A tryptophan sits on a strand of the target, a DUF2288 domain-containing protein from Gammaproteobacteria, at a site it shares with helices and loops. The binder is a helical miniprotein of 90 residues. Nothing here is measured: every structure and outcome is a computer prediction.

Target: MTIDNDDTLSIHDKINRETARIPWAELATHFAAGHLITVSSELDLIDVAQALAKDNTAHFQAWIGSGQVMSTSDSQAIEWQADNKELWAVVIKPWILVQPVK

Starting binder: SVYAKIRRIRELMGEPSRERFQEILNIFFEILEEVLEEYIEDEEEKRIVRREFLGLLMKLQQMIQNPNVSFEEINRRVRAIIEVVRELMQ

Backbone model:
Amino acid sequence: MTIDNDDTLSIHDKINRETARIPWAELATHFAAGHLITVSSELDLIDVAQALAKDNTAHFQAWIGSGQVMSTSDSQAIEWQADNKELWAVVIKPWILVQPVK
Amino acid sequence: SVYAKIRRIRELMGEPSRERFQEILNIFFEILEEVLEEYIEDEEEKRIVRREFLGLLMKLQQMIQNPNVSFEEINRRVRAIIEVVRELMQ
Repeated sequence: MTIDNDDTLSIHDKINRETARIPWAELATHFAAGHLITVSSELDLIDVAQALAKDNTAHFQAWIGSGQVMSTSDSQAIEWQADNKELWAVVIKPWILVQPVK
Repeated sequence: SVYAKIRRIRELMGEPSRERFQEILNIFFEILEEVLEEYIEDEEEKRIVRREFLGLLMKLQQMIQNPNVSFEEINRRVRAIIEVVRELMQ
């Protein structure tokens, strides 16, 4: 309960404020720990993070089944490390959801 | 029931295919909801369990979609997830 935390903000708005543009180098250790989730460019990262924060399993079942949400793969990590790719990232503990910056 | 769904998963494992593994994945989502409803009362514990179980299911899907992963390897992973379910029901 502090002046820097507004309890009236929706979960969506709080997630949007906390979404960061991060180079791969800062995410690599989290990938190695198995905590990165890749979100397809077809989806809005904030909407996916909101569904996870609200424990909306039905949306995740659909997204996981279609491959639009997946554990970040070794091949993606290799690709992103080569160029120190910038990624949009949002933390929903224990996960970090990431999406490549266009 | 959760027990009936586990029995169905074991049946599907006996004649494995990509389609049957997708069915197994969907049954695990149903199991998650039943376990959260019937065996866990604490809302913080439900949140932790849900997020960790989703991680297990994402890894399972990754294995199912990888043509280099054998059906026996996928079956071993399915058995491991069944054990997690049993622990949650204790």

That tryptophan is Trp95, and the binder meets the site with helices 2 and 3. Each mutant is built on the working design, the best so far, and compared with it. Substitutions are always in the binder, and the contact partners named belong to the target.

## Mutant 1

Q: What comes of glutamine 22 to tyrosine, phenylalanine 29 to glutamate and arginine 47 to histidine? The phenylalanine rests on Thr57 and Gln61; the others graze Gly65 and Asp55, respectively.

A: A large predicted loss, with no reliable docking. Trading a packed ring for a charge is a plausible cause.

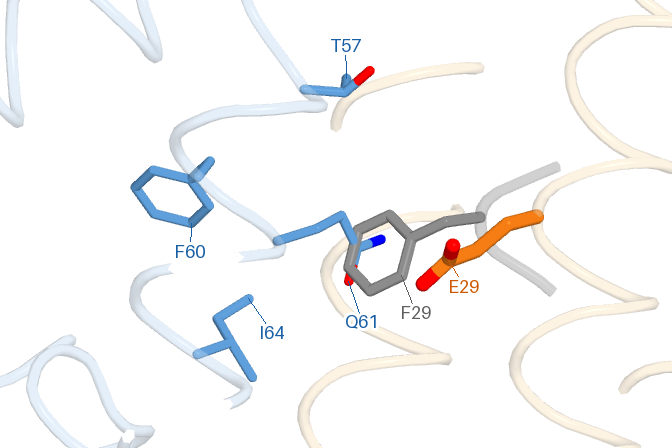
Phenylalanine 29 to glutamate by target Thr57, Phe60, Gln61 and Ile64, with the old side chain gray, the new orange and the target blue. The close-ups each come from a single predicted structure, whose polar contacts are dashed; the text goes by what most predictions agree on, which may be fewer bonds.

## Mutant 2

Q: Glutamate 33 and arginine 50 hydrogen-bond to Thr57, while arginine 51 salt-bridges Asp55 and bonds to Lys93 and Trp95. What if they become leucine, glutamate and lysine, respectively?

A: The mutant underperforms badly in silico and finds no convincing pose. Binder Glu50 may be repelled by target Asp55, which the old arginine lay against.

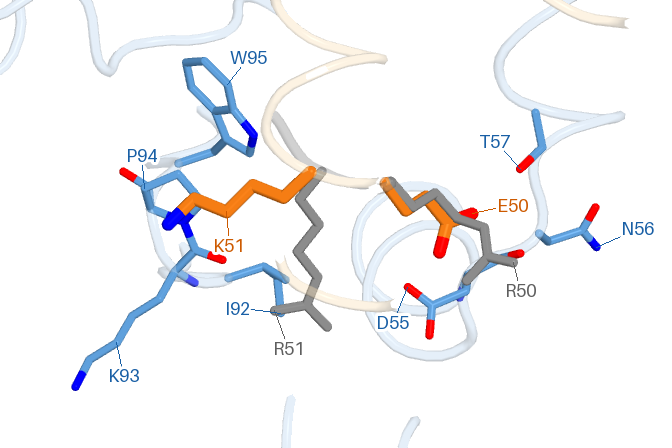
Arginine 51 to lysine and arginine 50 to glutamate, overlaid on the earlier pose near target Asp55, Thr57 and Trp95.

## Mutant 3

Q: How about arginine 51 to glutamate, leucine 57 to tyrosine and methionine 58 to serine? The arginine pairs with Asp55, the leucine brushes Ile64, and the methionine covers Ile37 and Ile64.

A: This is a far poorer predicted binder, with no trustworthy placement. Reversing a salt bridge's charge could be enough.

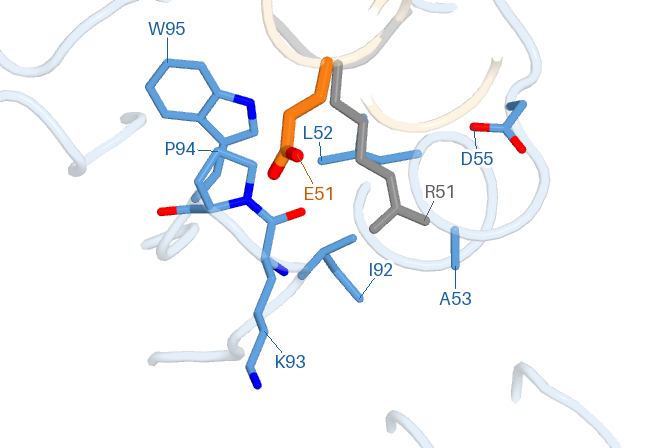
Arginine 51 to glutamate, overlaid on the earlier pose near target Asp55, Lys93 and Trp95.

## Mutant 4

Q: Phenylalanine 29, leucine 32 and arginine 50 all reach Thr57, the leucine only just. What follows from aspartate, arginine and glutamine in their respective places?

A: Affinity is expected to fall sharply, and the pose is uncertain. New charges on helix 2's greasy face probably cost too much to bury.

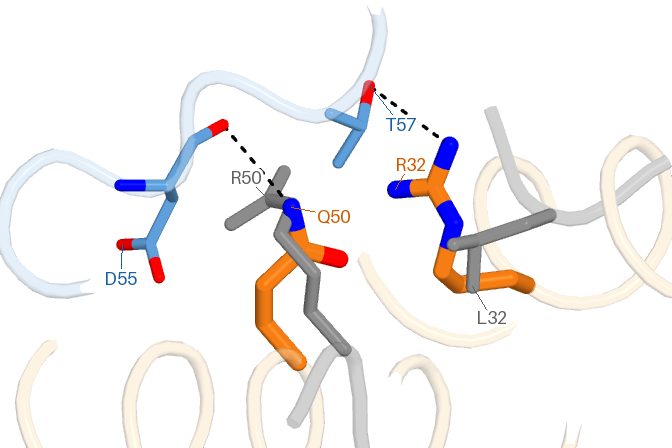
Arginine 50 to glutamine and leucine 32 to arginine near target Asp55 and Thr57.

## Mutant 5

Q: What about isoleucine 48 to glutamate, glutamate 52 to methionine and alanine 80 to glutamate, all without steady target contacts?

A: A predicted gain, and the new working design. Binder Met52 skims Trp95, Phe29 adds Phe60 and Ile64, and Met58 adds Met70, while hydrogen bonds to Gln61 and Ser71 lapse. Better hydrophobic seating may be responsible.

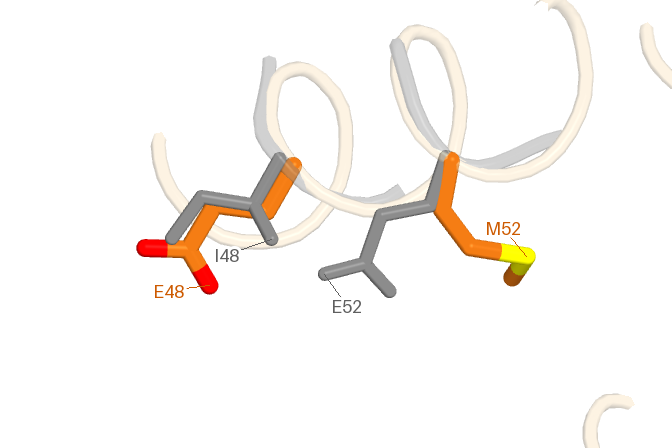
Glutamate 52 to methionine and isoleucine 48 to glutamate, with no target residue close enough to draw.

## Mutant 6

Q: Do glutamate 11 to arginine in helix 1 and asparagine 68 to glutamate in a loop matter? Neither position holds the target.

A: The pair outperforms in silico and is carried forward. Both stay off the interface, so contacts offer no explanation.

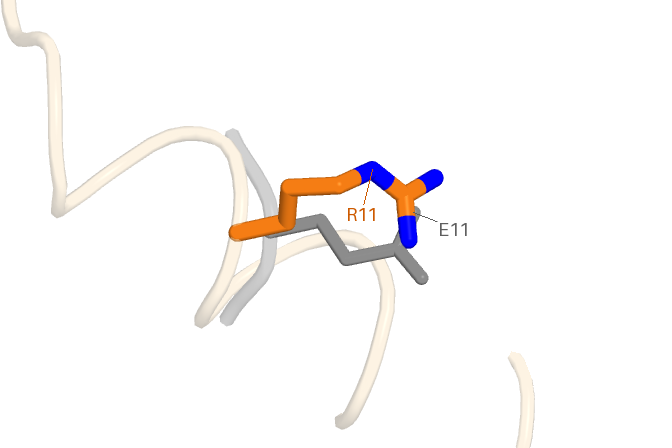
Glutamate 11 to arginine, with no target residue in range.

## Mutant 7

Q: How does helix 3 take glycine 55 to phenylalanine, leucine 57 to proline and glutamine 61 to phenylalanine? The glycine skims Ser71 and Trp95, the leucine skims Ile64, and the glutamine bonds to the backbone of Ile64 and Gly65.

A: The predicted loss is large, leaving no dependable pose. Proline likely disrupts the helix, and the rings may crowd the interface.

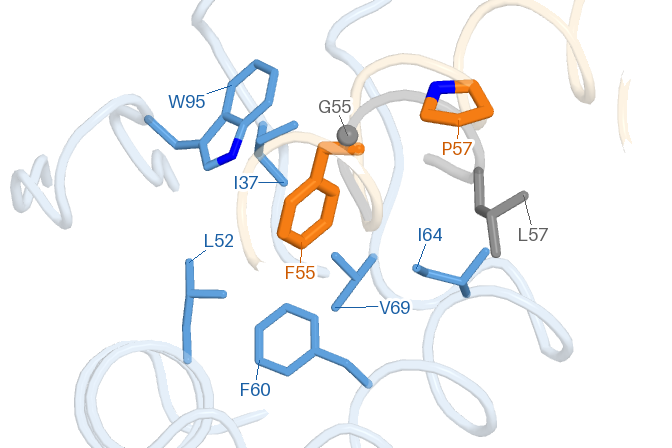
Glycine 55 to phenylalanine and leucine 57 to proline near target Ile37, Phe60, Ile64 and Trp95.

## Mutant 8

Q: What do asparagine 26 to threonine, phenylalanine 29 to tyrosine and arginine 51 to asparagine do? The asparagine grazes Gln61, the ring contacts include Phe60 and Ile64, and the arginine bonds to Ala53, Asp55, Lys93 and Trp95.

A: They make a much poorer predicted binder. Binder Tyr29 leaves Phe60 and Ile64, and Asn51 gives up Ala53 and Asp55. Either retreat could contribute.

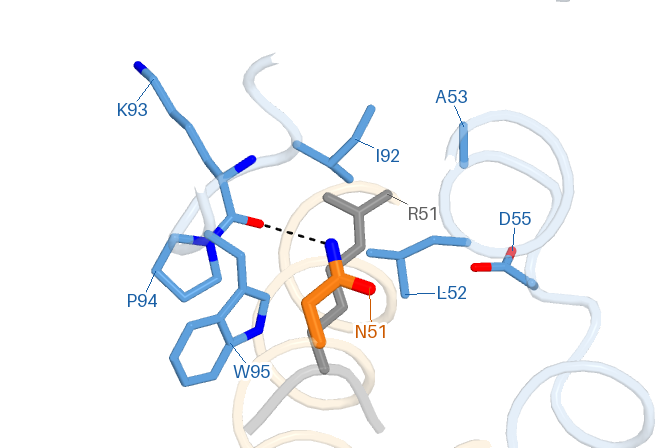
Arginine 51 to asparagine among target Leu52, Ala53, Asp55 and Trp95.

## Mutant 9

Q: Alanine 4, aspartate 42 and leucine 60 have no lasting target partners. What if the first two become glutamate and the leucine phenylalanine?

A: Predicted binding is essentially unchanged, and the working design stays. The new side chains make no steady contacts either.

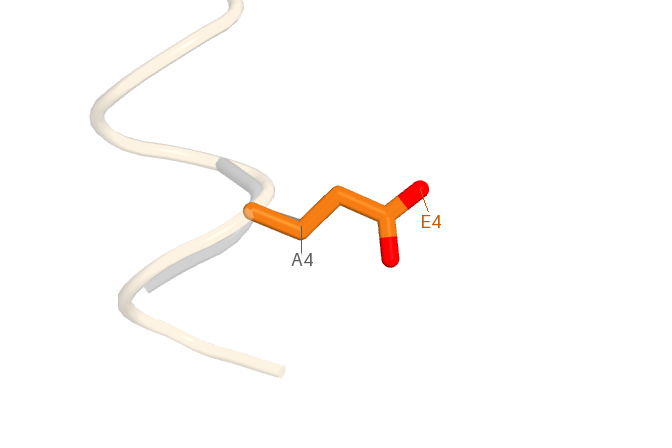
Alanine 4 to glutamate, with no target residue nearby.

## Mutant 10

Q: What follows glutamine 22 to arginine, methionine 52 to leucine and lysine 59 to glutamate? The first two brush Gly65 and Trp95, respectively; the lysine lies on Ser71 and bonds to it through its own backbone.

A: These are expected to reduce affinity greatly. Those contacts fade, and helix 2 slips off target Phe60 and Ile64, perhaps undoing mutant 5's seating.

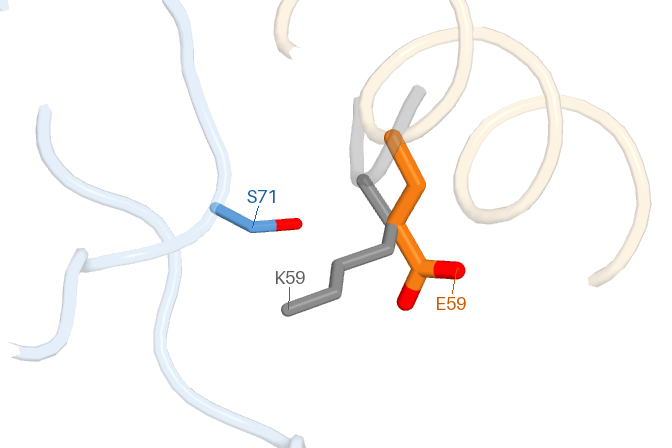
Lysine 59 to glutamate beside target Ser71.

## Mutant 11

Q: And leucine 60 to phenylalanine, with phenylalanine 71 to asparagine and arginine 77 to glutamate in helix 4? None steadily touches the target.

A: This better predicted binder becomes the working design. No new contact accounts for it. The first substitution was part of neutral mutant 9, which hints at helix 4.

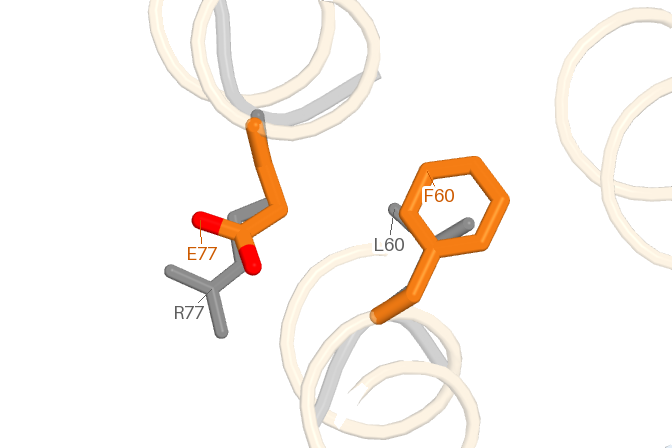
Leucine 60 to phenylalanine and arginine 77 to glutamate, with no target residue within reach.

## Mutant 12

Q: What happens with arginine 51 to tyrosine and methionine 58 to phenylalanine? The arginine bonds to Ala53, Lys93 and Trp95; the methionine touches Ile37, Ile64, Val69 and Met70 and pairs backbones with Ser71.

A: The mutant heavily underperforms in silico. Both rings reach target Trp95, but those hydrogen bonds vanish, with Tyr51 of the binder bonding to Leu52 instead. Bulk may hold the backbones apart.

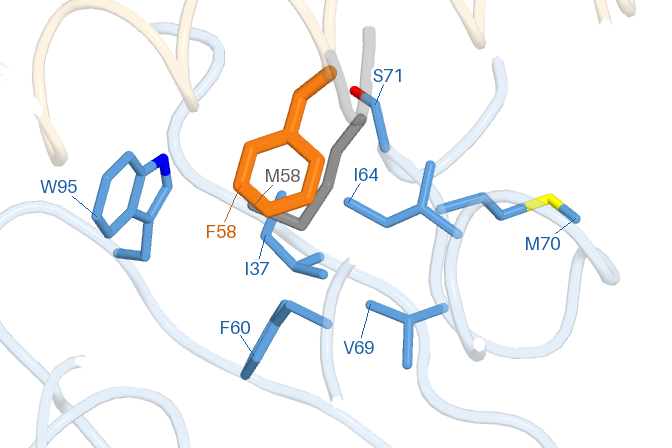
Methionine 58 to phenylalanine among target Ile37, Phe60, Ile64 and Trp95.

## Mutant 13

Q: How do arginine 50 to alanine, leucine 54 to isoleucine and methionine 58 to alanine fare? The arginine meets Asp55 and Thr57, the leucine Phe60, and the methionine the patch around Ile64 and Met70.

A: They are expected to enhance affinity, and are kept. Binder Ala50 only grazes Thr57, but Ile54 and Arg51 gain Leu52, and Ala58 retains Met70 and the Ser71 backbone bond. Smaller side chains may let the helix settle.

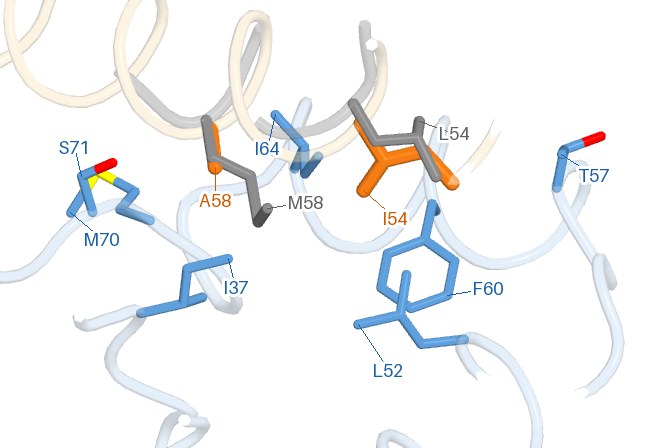
Methionine 58 to alanine and leucine 54 to isoleucine near target Leu52, Phe60, Met70 and Ser71.

## Mutant 14

Q: What about alanine 4 to glutamate, isoleucine 54 to leucine and alanine 58 to methionine? Position 4 is off the interface, 54 touches Leu52 and Phe60, and 58 meets Met70 and Ser71.

A: A predicted loss. Binder Met58 regains Ile37, Ile64 and Val69, yet Arg51 swaps its Leu52 bond for Lys93. More contact is apparently not a better fit, though the two reversions cannot be separated.

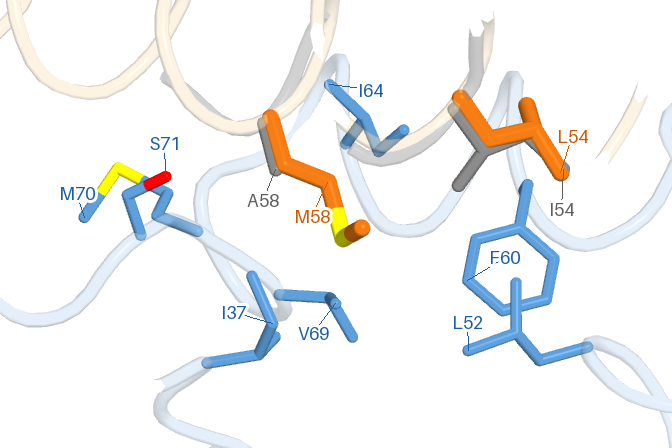
Alanine 58 to methionine and isoleucine 54 to leucine near target Ile37, Leu52, Phe60 and Met70.

## Mutant 15

Q: What results from glycine 55 to phenylalanine, alanine 58 to methionine and glutamine 61 to phenylalanine? The glycine skims Ile37, Ser71 and Trp95, the alanine bonds to Ser71, and the glutamine to Ile64 and Gly65.

A: Predicted binding drops steeply. Binder Phe55 lies against Ile37 and Trp95, but those hydrogen bonds go and helix 2 loses Phe60 and Ile64. The bulk probably wedges the proteins apart.

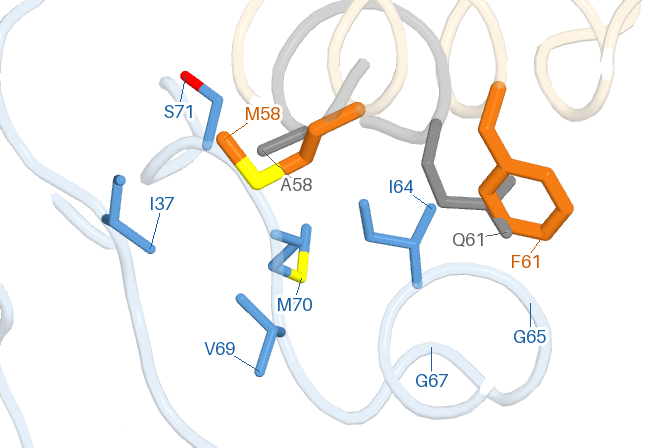
Alanine 58 to methionine and glutamine 61 to phenylalanine near target Ile64, Gly65, Met70 and Ser71.

## Mutant 16

Q: What if phenylalanine 29 becomes methionine, arginine 51 histidine and glutamine 61 phenylalanine? The ring and glutamine share Ile64; the arginine touches Leu52, Ala53, Ile92 and Trp95.

A: It is a far poorer predicted binder, without a credible pose. With several anchors altered together, blame cannot be assigned.

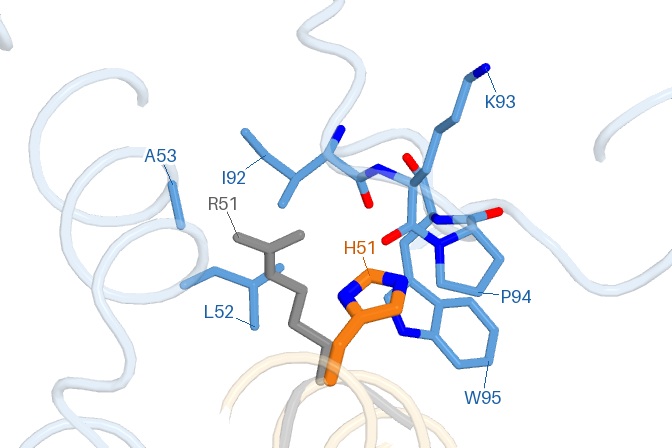
Arginine 51 to histidine, overlaid on the earlier pose near target Leu52, Ala53 and Trp95.

## Mutant 17

Q: How about arginine 51 to asparagine, leucine 56 to phenylalanine and glutamine 61 to asparagine? The leucine grazes Trp95, and the others bond to the backbone around Ala53 and Gly65, respectively.

A: A large predicted loss, with docking unresolved. Asparagine may be too short to replace the arginine.

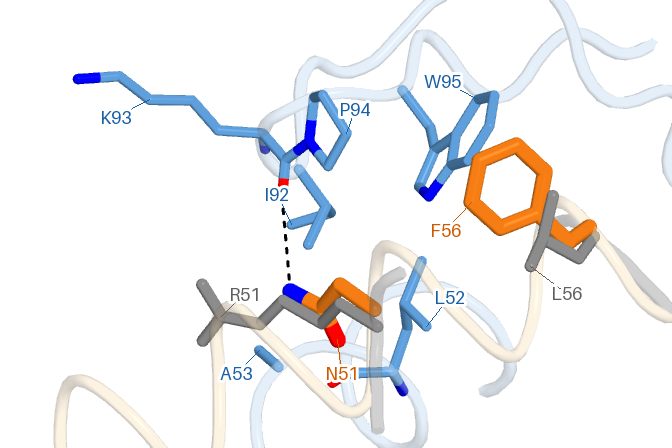
Arginine 51 to asparagine and leucine 56 to phenylalanine near target Leu52, Ile92 and Trp95.

## Mutant 18

Q: What comes of arginine 51 to glutamine, lysine 59 to arginine and glutamine 62 to asparagine? The arginine holds Leu52 and Ala53, the lysine Ser71, and the glutamine Ser71 and Ser73.

A: The mutant underperforms in silico. Binder Gln51 keeps Leu52, Ile92 and Trp95 but misses Ala53; Arg59 and Asn62 bond to Ser71, while Ser73 is released. Shorter reach may be the cost.

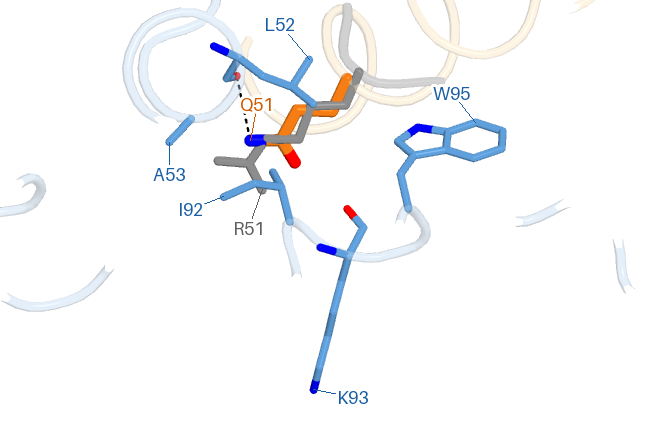
Arginine 51 to glutamine near target Leu52, Ala53, Ile92 and Trp95.

## Mutant 19

Q: What do glutamine 22 to arginine, leucine 56 to alanine and glutamine 61 to glycine change? The first two brush Gly65 and Trp95, respectively; glutamine 61 bonds to Ile64 and Gly65.

A: Predicted binding holds level, and the working design stands. Binder Gly61 merely skims Ile64, so those bonds look dispensable. Earlier replacements here may have suffered from poor fit or from their companion substitutions.

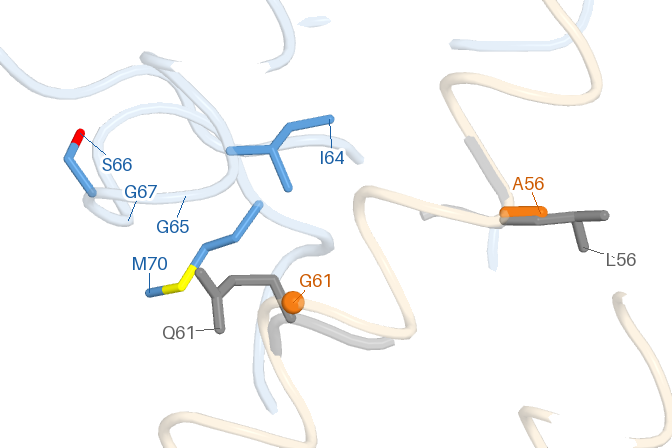
Glutamine 61 to glycine and leucine 56 to alanine near target Ile64, Gly65 and Met70.

## What the target wants

The best design is mutant 13, which also carries the substitutions of mutants 5, 6 and 11. It far outperforms the start in silico, with a confidently modelled interface.

Final binder: SVYAKIRRIRRLMGEPSRERFQEILNIFFEILEEVLEEYIEDEEEKREVARMFIGLLAKFQQMIQNPEVSNEEINREVREIIEVVRELMQ

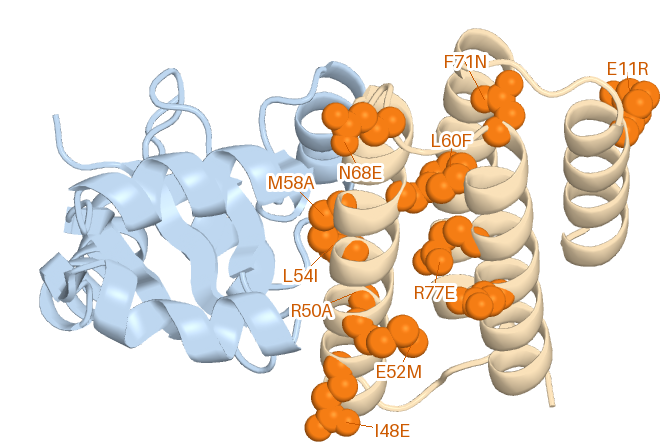
The final complex, target pale blue and binder pale orange, with side chains that differ from the start as orange spheres.

The predictions favor hydrophobic packing on target Phe60 and Ile64, supplied by binder Phe29 with help from Leu25 and Ile54. They also favor binder Arg51, whose long side chain reaches the backbone of Leu52 and Ala53 while its own backbone bonds to Trp95. Every mutant replacing Phe29 or Arg51 is a predicted loss, though neither was changed alone.

Along helix 3, the predictions favor a close approach: binder Gly55, alanine at 50 and 58, and backbone bonds from positions 58 and 59 to target Ser71. Binder position 61 accepts glutamine or glycine. They argue against aromatic rings at 55, 58 and 61, proline within the helix, and acids at 29, 50 or 51.